Designing a minibinder against a winged helix DNA-binding protein

This site on a winged helix DNA-binding protein from Isoptericola mixes arginines and carboxylates with aliphatic side chains on a largely helical surface. A binder has to cover the nonpolar parts while compensating the charged groups for any water it strips from them. The starting design, an 86-residue minibinder, faced the site with its first and third helices. All structures and changes in binding described here were computed, and none was measured.

Target sequence: MSDDATTALVTALERLSRAQREAAARIAGDLGRPRAALGVVRLLRVRGPVQLCEVADTLRVDASVASRQVGALVEGGYVRRTVDETDRRARTLELTDAGHRLAAQSDDRFDAFVAEAFADWSAEDLADAIDHIRDVADAISSVSQEAPPR

Starting binder: SEEEEERLFFEFWDKLSPLIKELAEKFISEGKEKAFEELKEEGKKIFEELAKDYPGLDKDELESIYSEATKLVWEFVLLRAKLKRR

Predicted starting complex, target first:
Amino acid sequence: MSDDATTALVTALERLSRAQREAAARIAGDLGRPRAALGVVRLLRVRGPVQLCEVADTLRVDASVASRQVGALVEGGYVRRTVDETDRRARTLELTDAGHRLAAQSDDRFDAFVAEAFADWSAEDLADAIDHIRDVADAISSVSQEAPPR
Amino acid sequence: SEEEEERLFFEFWDKLSPLIKELAEKFISEGKEKAFEELKEEGKKIFEELAKDYPGLDKDELESIYSEATKLVWEFVLLRAKLKRR
Repeated sequence: MSDDATTALVTALERLSRAQREAAARIAGDLGRPRAALGVVRLLRVRGPVQLCEVADTLRVDASVASRQVGALVEGGYVRRTVDETDRRARTLELTDAGHRLAAQSDDRFDAFVAEAFADWSAEDLADAIDHIRDVADAISSVSQEAPPR
Repeated sequence: SEEEEERLFFEFWDKLSPLIKELAEKFISEGKEKAFEELKEEGKKIFEELAKDYPGLDKDELESIYSEATKLVWEFVLLRAKLKRR
């Protein structure tokens, strides 16, 4: 791959990442909730029970930051800590009933955002974009399976 | 506030993201540890200057912004370095 193509690809992915965060912040603002809190809630909705390290990795923050964000959700009644069935010293995190309701509200706002953002797109154009994004993600994942550089 | 956090995040991101190419080149030529150390050094300098404009954000809020932005930038450095090796 040429240097120009590499730069264009990475730049496009940076722009996409920025746009996704801006969308998440808008949705959070619409709900009157912190963006990070909705990030945790959506993660737990999709993955089910996870450990704190998975939260930190997915949200791209240090463990101390993830612990504080999760702690606020536990205090607010949206998340509970449970003992991991395979490792009793590990804690898993899962949504409460209130957490599930917040996740559903987030899903509704995400759906509304998508409908607005892609209102002028044909179904065919959107499907094509989805396929291309999936292909790019698969290609990047294939490279990421190689041994990390030392 | 949330608005201030997002404003600072994007200001910091806008100053860090131009470094991705340089850091990836350093990763390839000098190794992972040297590139990460430079990100931390440059990131700290940039963030401390920007944070001066946000006296209303507490230490926990600032730490969260710094942590997320630097980790995201580092993921792009790793990606670019891996793509260059192909």

Each variant carried one new mutation and was compared with the incumbent, the best design up to that point.

1. E63Y replaced a helix 3 glutamate that hydrogen-bonded to target S64 and touched V65, but lay near the like charge of target D62. Predicted binding was reduced. The tyrosine hydrogen-bonded to target D62 and rested against it and V65, while binder D60 lost its salt bridge to target R68 and binder S67 its hydrogen bond to the D62 backbone. Accommodating the ring probably cost more than relieving the repulsion gained.

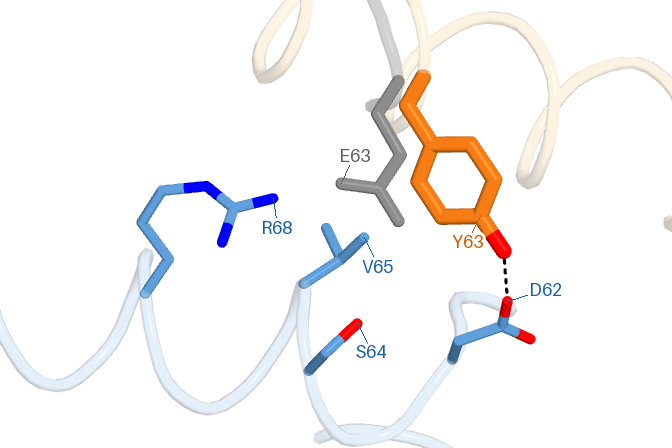
E63Y, with the old side chain gray, the new one orange, and target D62, S64, V65 and R68 blue. In every panel, a dashed line is a polar contact in that particular model; some don't hold up in repeat predictions, and the text doesn't count them.

2. S17N lengthened a serine in binder helix 1 that only grazed target E14. Predicted binding was essentially unchanged, and the serine stayed. The asparagine made a hydrogen bond to E14, but binder R80 lost contact with target V10, so gain and loss may have cancelled.

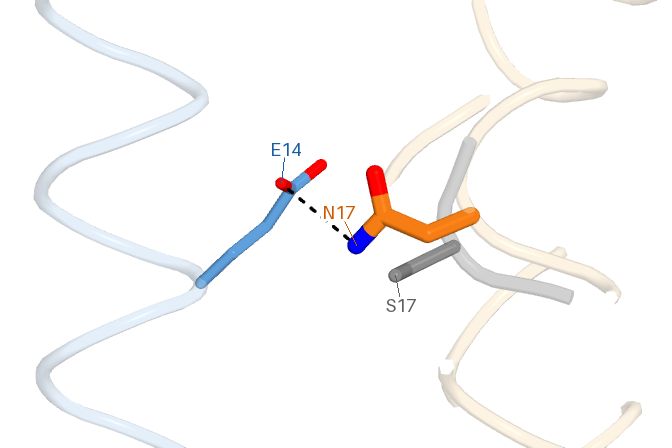
S17N beside target E14.

3. E68L put a hydrocarbon in place of a helix 3 glutamate that formed salt bridges with target R21 and R35 and lay against V61. The mutation was computed to be strongly unfavorable, and the complex could not be modelled reliably. Leucine presumably left the two arginines without a countercharge they needed at this spot.

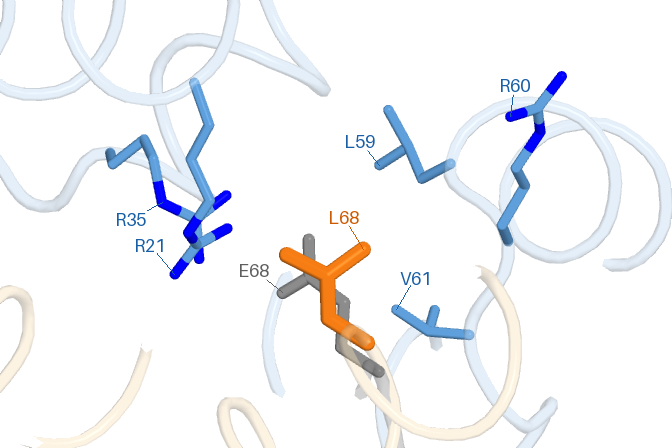
E68L with target R21, R35, L59, R60 and V61.

4. F9Y added a hydroxyl to a helix 1 ring that leaned on target R21. Predicted binding improved, and this variant became the incumbent. The tyrosine still lay against R21, and the only change elsewhere was that binder K84 left target T6, so the contacts did not explain the gain. A more polar ring may have suited the charged surroundings while keeping a flat face for the arginine.

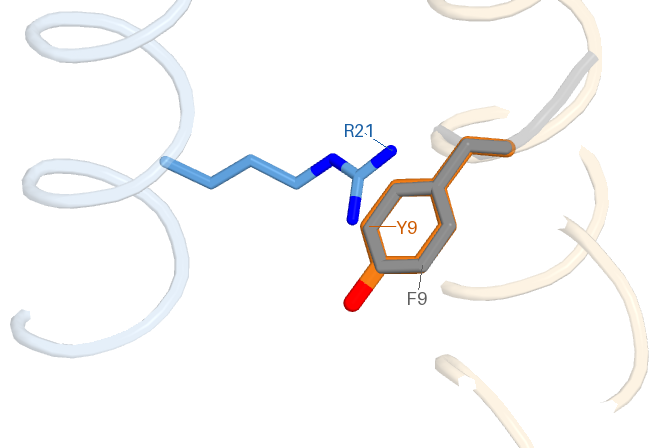
F9Y beside target R21.

5. S64E placed an acid on binder helix 3, where serine had made only glancing contact with target V65, R68 and Q69. It was predicted to be harmless but no real help, and was not kept. The glutamate paired with target R35, hydrogen-bonded to Q69 and touched V65. These interactions perhaps only repaid the cost of desolvating and ordering a flexible charged side chain.

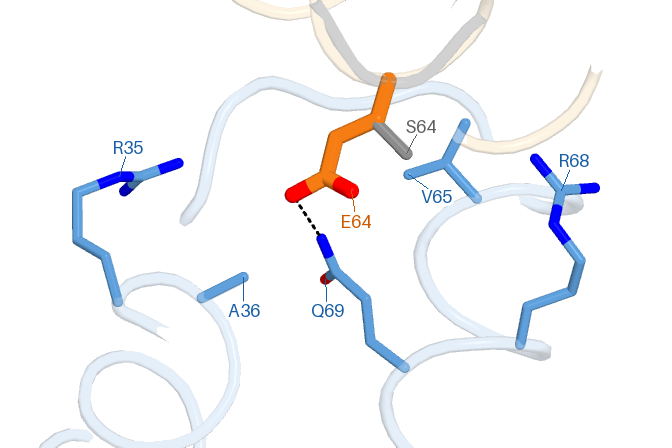
S64E among target R35, A36, V65, R68 and Q69.

6. E6D shortened a helix 1 acid that bridged target R21 and R35 and contacted A25. The change was computed to be about neutral, leaving the incumbent in place. Aspartate retained only the R21 salt bridge, and binder E68 slipped off target V61. The lost link to R35 was apparently dispensable, possibly because E68 also paired with that arginine.

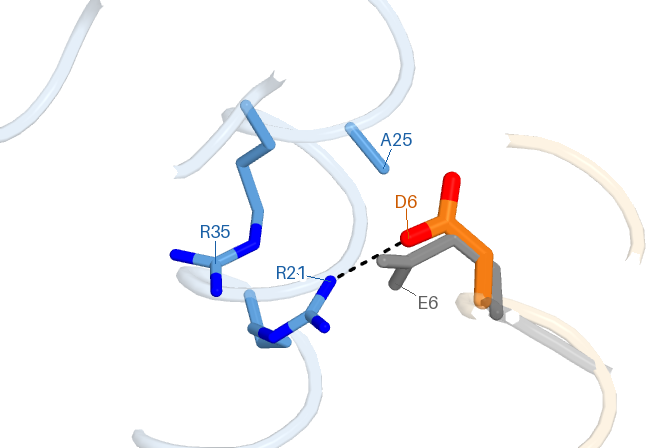
E6D with target R21, A25 and R35.

7. F76V cut back a helix 3 phenylalanine that lay across target L13, E14 and S17. This was predicted to destabilize the complex severely. Valine reached only E14, while binder I20 lost its contact with E14 and binder R80 its packing against target T7. The small branched side chain probably left a gap against the target helix and loosened the neighboring fit.

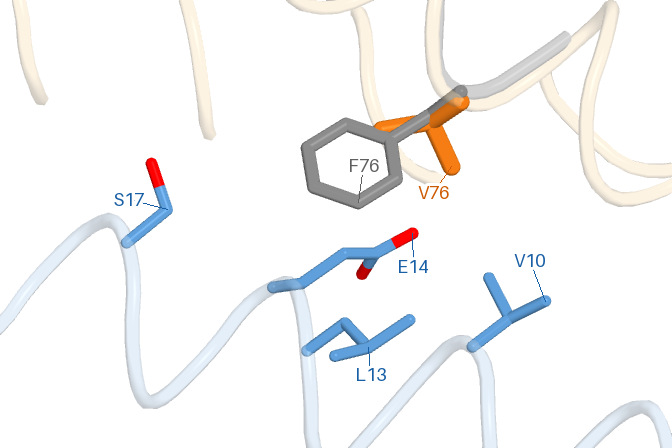
F76V facing target V10, L13, E14 and S17.

8. E63V returned to the binder glutamate near target D62, which in the incumbent contacted target S64 and V65 and also paired with R68. Predicted binding stayed about the same, and the glutamate was retained. Valine merely brushed V65, suggesting that the acid's attractions and repulsion roughly balanced, and that tyrosine's earlier penalty had come from its bulk.

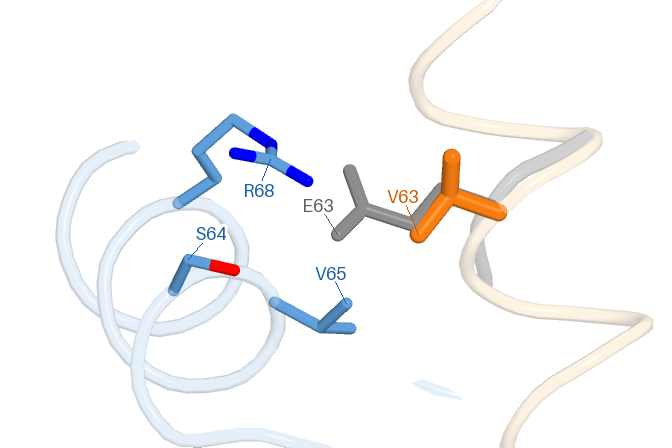
E63V with target S64, V65 and R68.

9. E68D took one methylene from the binder acid that engaged target R21, R35 and V61. The mutation was predicted to be harmless, though it was not adopted. Both salt bridges survived, while the V61 contact went, along with the contacts of binder E63 to target S64 and V65 and of binder S67 to the target D62 backbone. Set beside the leucine result, this implied that charge mattered more here than reach.

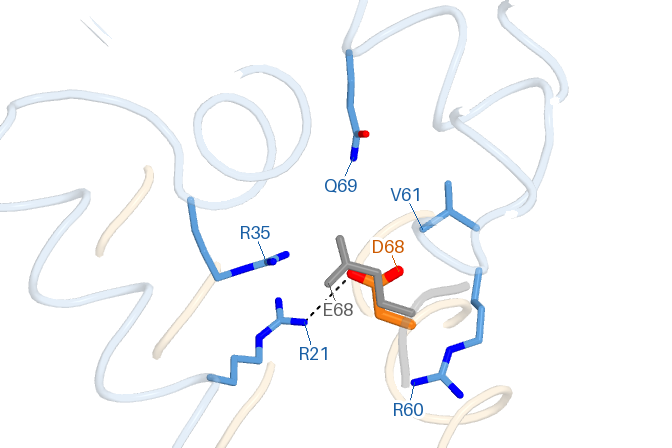
E68D among target R21, R35, R60, V61 and Q69.

10. I20H introduced an imidazole on helix 1, where isoleucine had rested against target E14. The substitution was computed to be unfavorable. Histidine contacted target V10 instead, and binder F76 and R80 lost their contacts with target S17 and V10, respectively. The polar ring seems to have disturbed a closely packed cluster that accommodated an aliphatic side chain better.

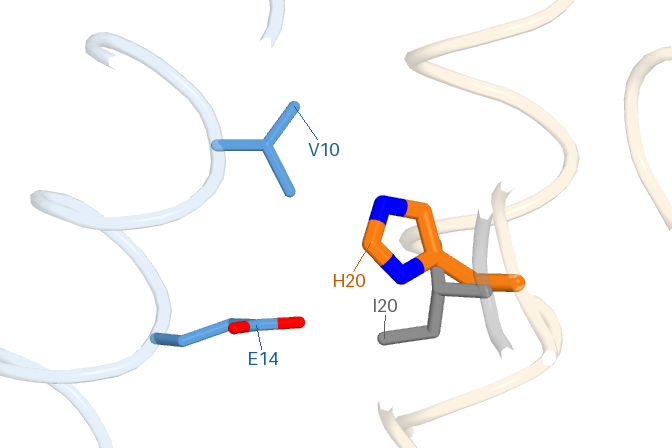
I20H beside target V10 and E14.

11. F10L removed a helix 1 ring that spanned target R18, R21 and E22. Predicted binding was effectively unchanged, so the phenylalanine remained. Leucine held on to R18 and E22 but no longer reached R21. A medium-sized nonpolar side chain apparently sufficed to cover the aliphatic stems of these charged residues.

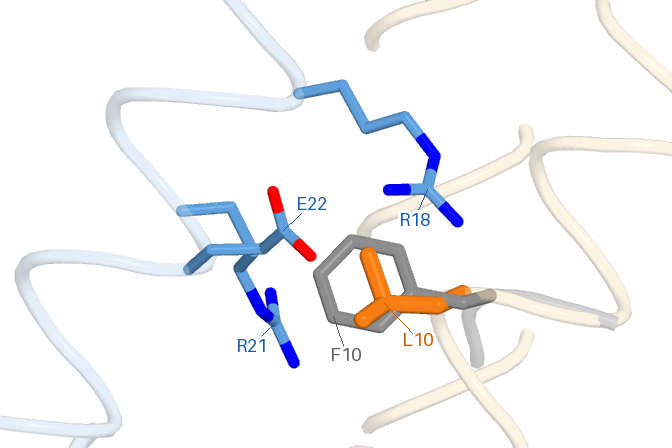
F10L with target R18, R21 and E22.

12. K82V replaced a lysine near the end of helix 3 that touched target V143 and hydrogen-bonded to the backbone of V143 and E146. It was predicted neither to stabilize nor to destabilize the complex appreciably, and was set aside. Valine kept the V143 packing without the hydrogen bonds, which were probably worth little in competition with water at the edge of the site.

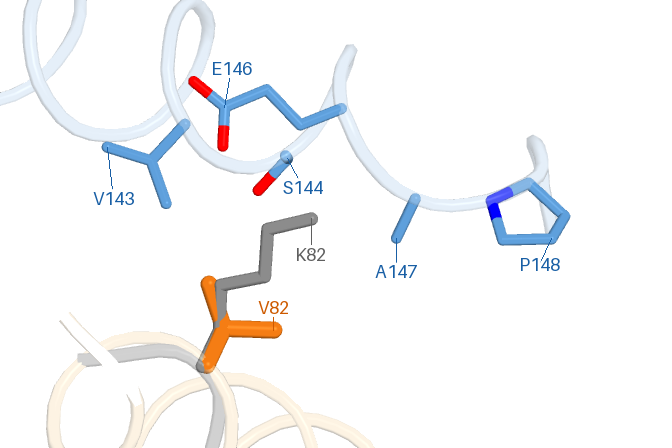
K82V near target V143, S144, E146, A147 and P148.

13. W13F reduced the size of a helix 1 aromatic that sat against target E14. The mutation was computed to be favorable and joined F9Y in the incumbent. Phenylalanine kept the E14 contact, binder S17 gained a hydrogen bond to that glutamate, and binder K84 regained target T6, although binder F76 lost target S17. Removing the bulky indole may have let the helices settle more comfortably.

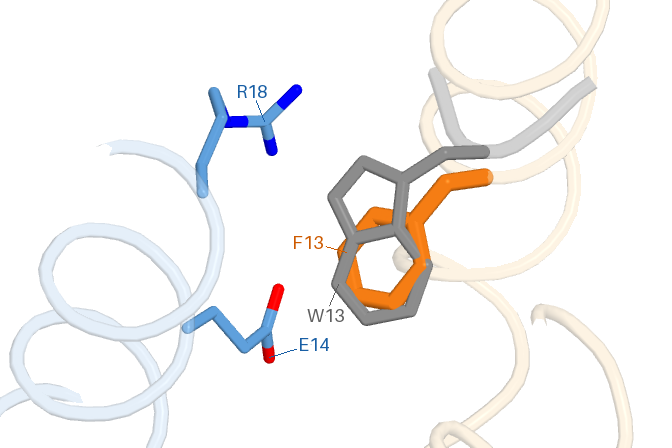
W13F beside target E14 and R18.

14. L79Y enlarged the helix 3 leucine that met target I140. Predicted binding was greatly reduced, and no dependable bound arrangement emerged. With no new contacts to inspect, the likeliest reading was that a long, rigid phenol could not fit a nonpolar space suited to leucine.

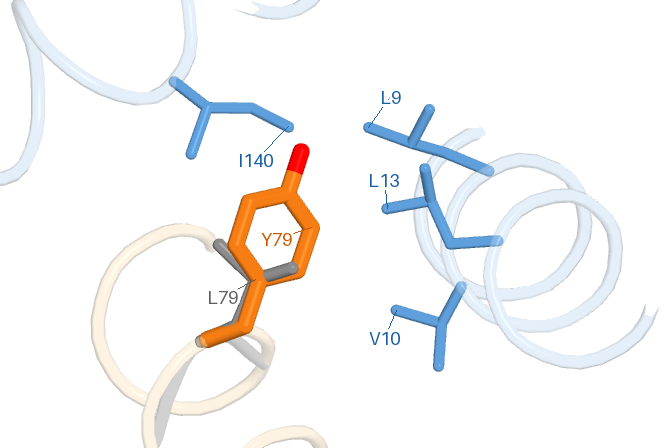
L79Y laid onto the earlier design's pose, with target L9, V10, L13 and I140.

15. F76D put a carboxylate in place of the binder ring that now covered target V10, L13 and E14. It was predicted to be very harmful, and the binder's placement became uncertain. Aspartate would have brought a charge against hydrocarbon and close to the acidic E14. Together with the valine variant, this pointed to a need for a large nonpolar surface here.

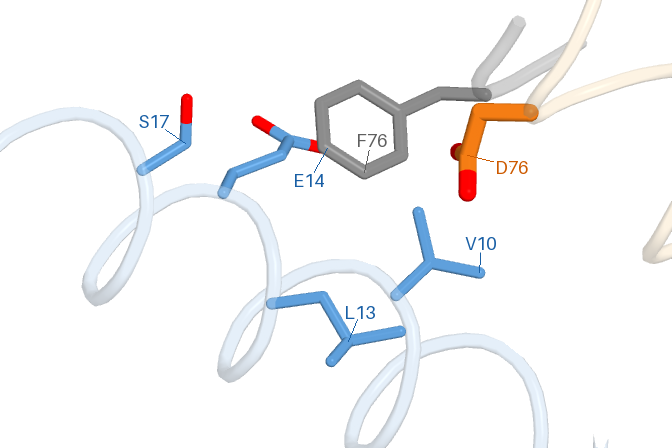
F76D laid onto the earlier design's pose, with target V10, L13, E14 and S17.

16. Y9Q exchanged the binder tyrosine lying on target R21 for a flexible amide. A large reduction in predicted binding followed, with no trustworthy model of the complex. Since phenylalanine had served and tyrosine had done better, the ring was probably the main requirement, perhaps for a cation–π interaction with the arginine.

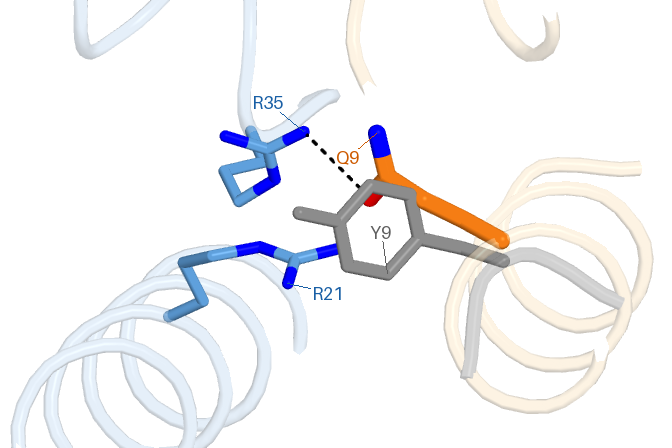
Y9Q with target R21 and R35.

17. F13E substituted an acid for the binder phenylalanine that contacted target E14. Despite the like charges, the change was computed to be roughly neutral, and the incumbent stood. The glutamate only skimmed target E14 and R18, and may have escaped into solvent. That suggested W13F had helped through the loss of tryptophan more than through any particular virtue of phenylalanine.

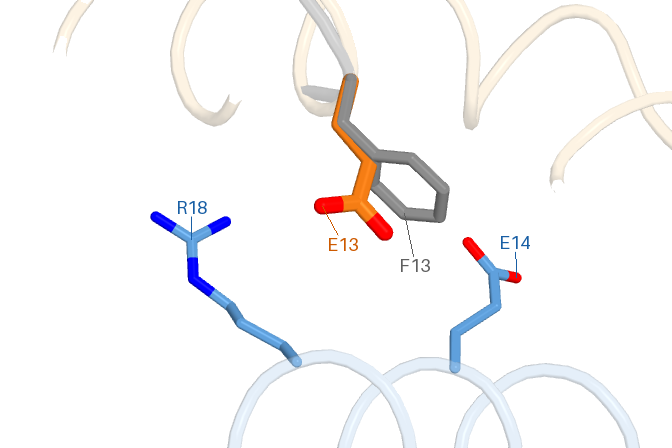
F13E beside target E14 and R18.

18. R86P altered the binder's C-terminal residue, a loop arginine that touched target V143 and formed a salt bridge with E146. Predicted binding was about unchanged, and the mutation was not carried forward. Proline made no persistent contact with the target, so the arginine's interactions had probably contributed little, as is common at mobile chain ends.

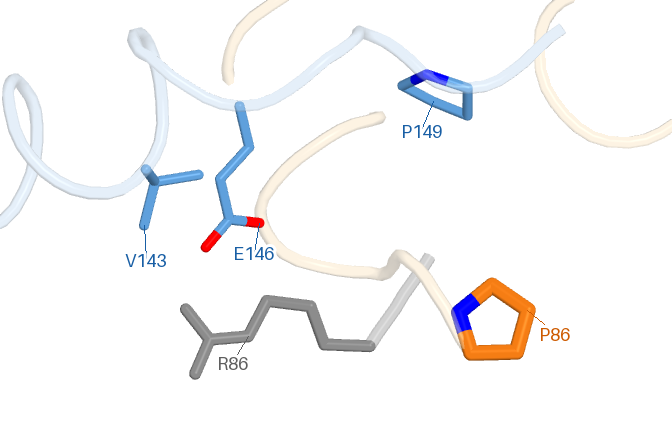
R86P near target V143, E146 and P149.

The best design was F9Y+W13F. Its predicted binding was greatly improved over the start, and its interface was modelled with confidence.

Final binder: SEEEEERLYFEFFDKLSPLIKELAEKFISEGKEKAFEELKEEGKKIFEELAKDYPGLDKDELESIYSEATKLVWEFVLLRAKLKRR

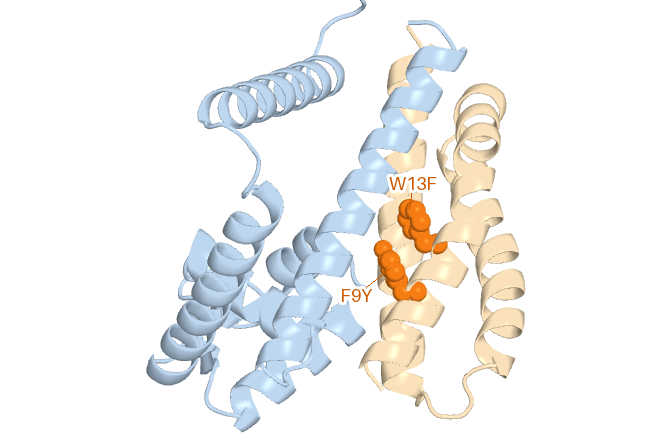
The whole final complex, with the target pale blue, the binder pale orange and the side chains of F9Y+W13F as orange spheres.

The predictions favored a binder anchored in two chemically different regions. At target R21 and R35, they called for an aromatic ring at binder position 9, preferably tyrosine, and an acid of either length at 68. Against target V10, L13 and I140, they favored phenylalanine at binder position 76 and leucine at 79, with isoleucine preferred to histidine nearby at 20. The heaviest predicted penalties came from removing the ring at 9 or the charge at 68, shrinking or charging 76, and enlarging 79 to tyrosine.

Around those anchors, the predictions favored modest bulk: tryptophan at binder position 13 and tyrosine at 63 were best avoided, while smaller residues of quite different chemistry were accepted at both. Binder positions 6, 10, 82 and 86 tolerated the replacements tried, and extra polar contacts from 17 or 64 brought no clear gain in predicted binding. What the models favored most was a ring and a countercharge for the target's arginines, and a close nonpolar fit along its helices.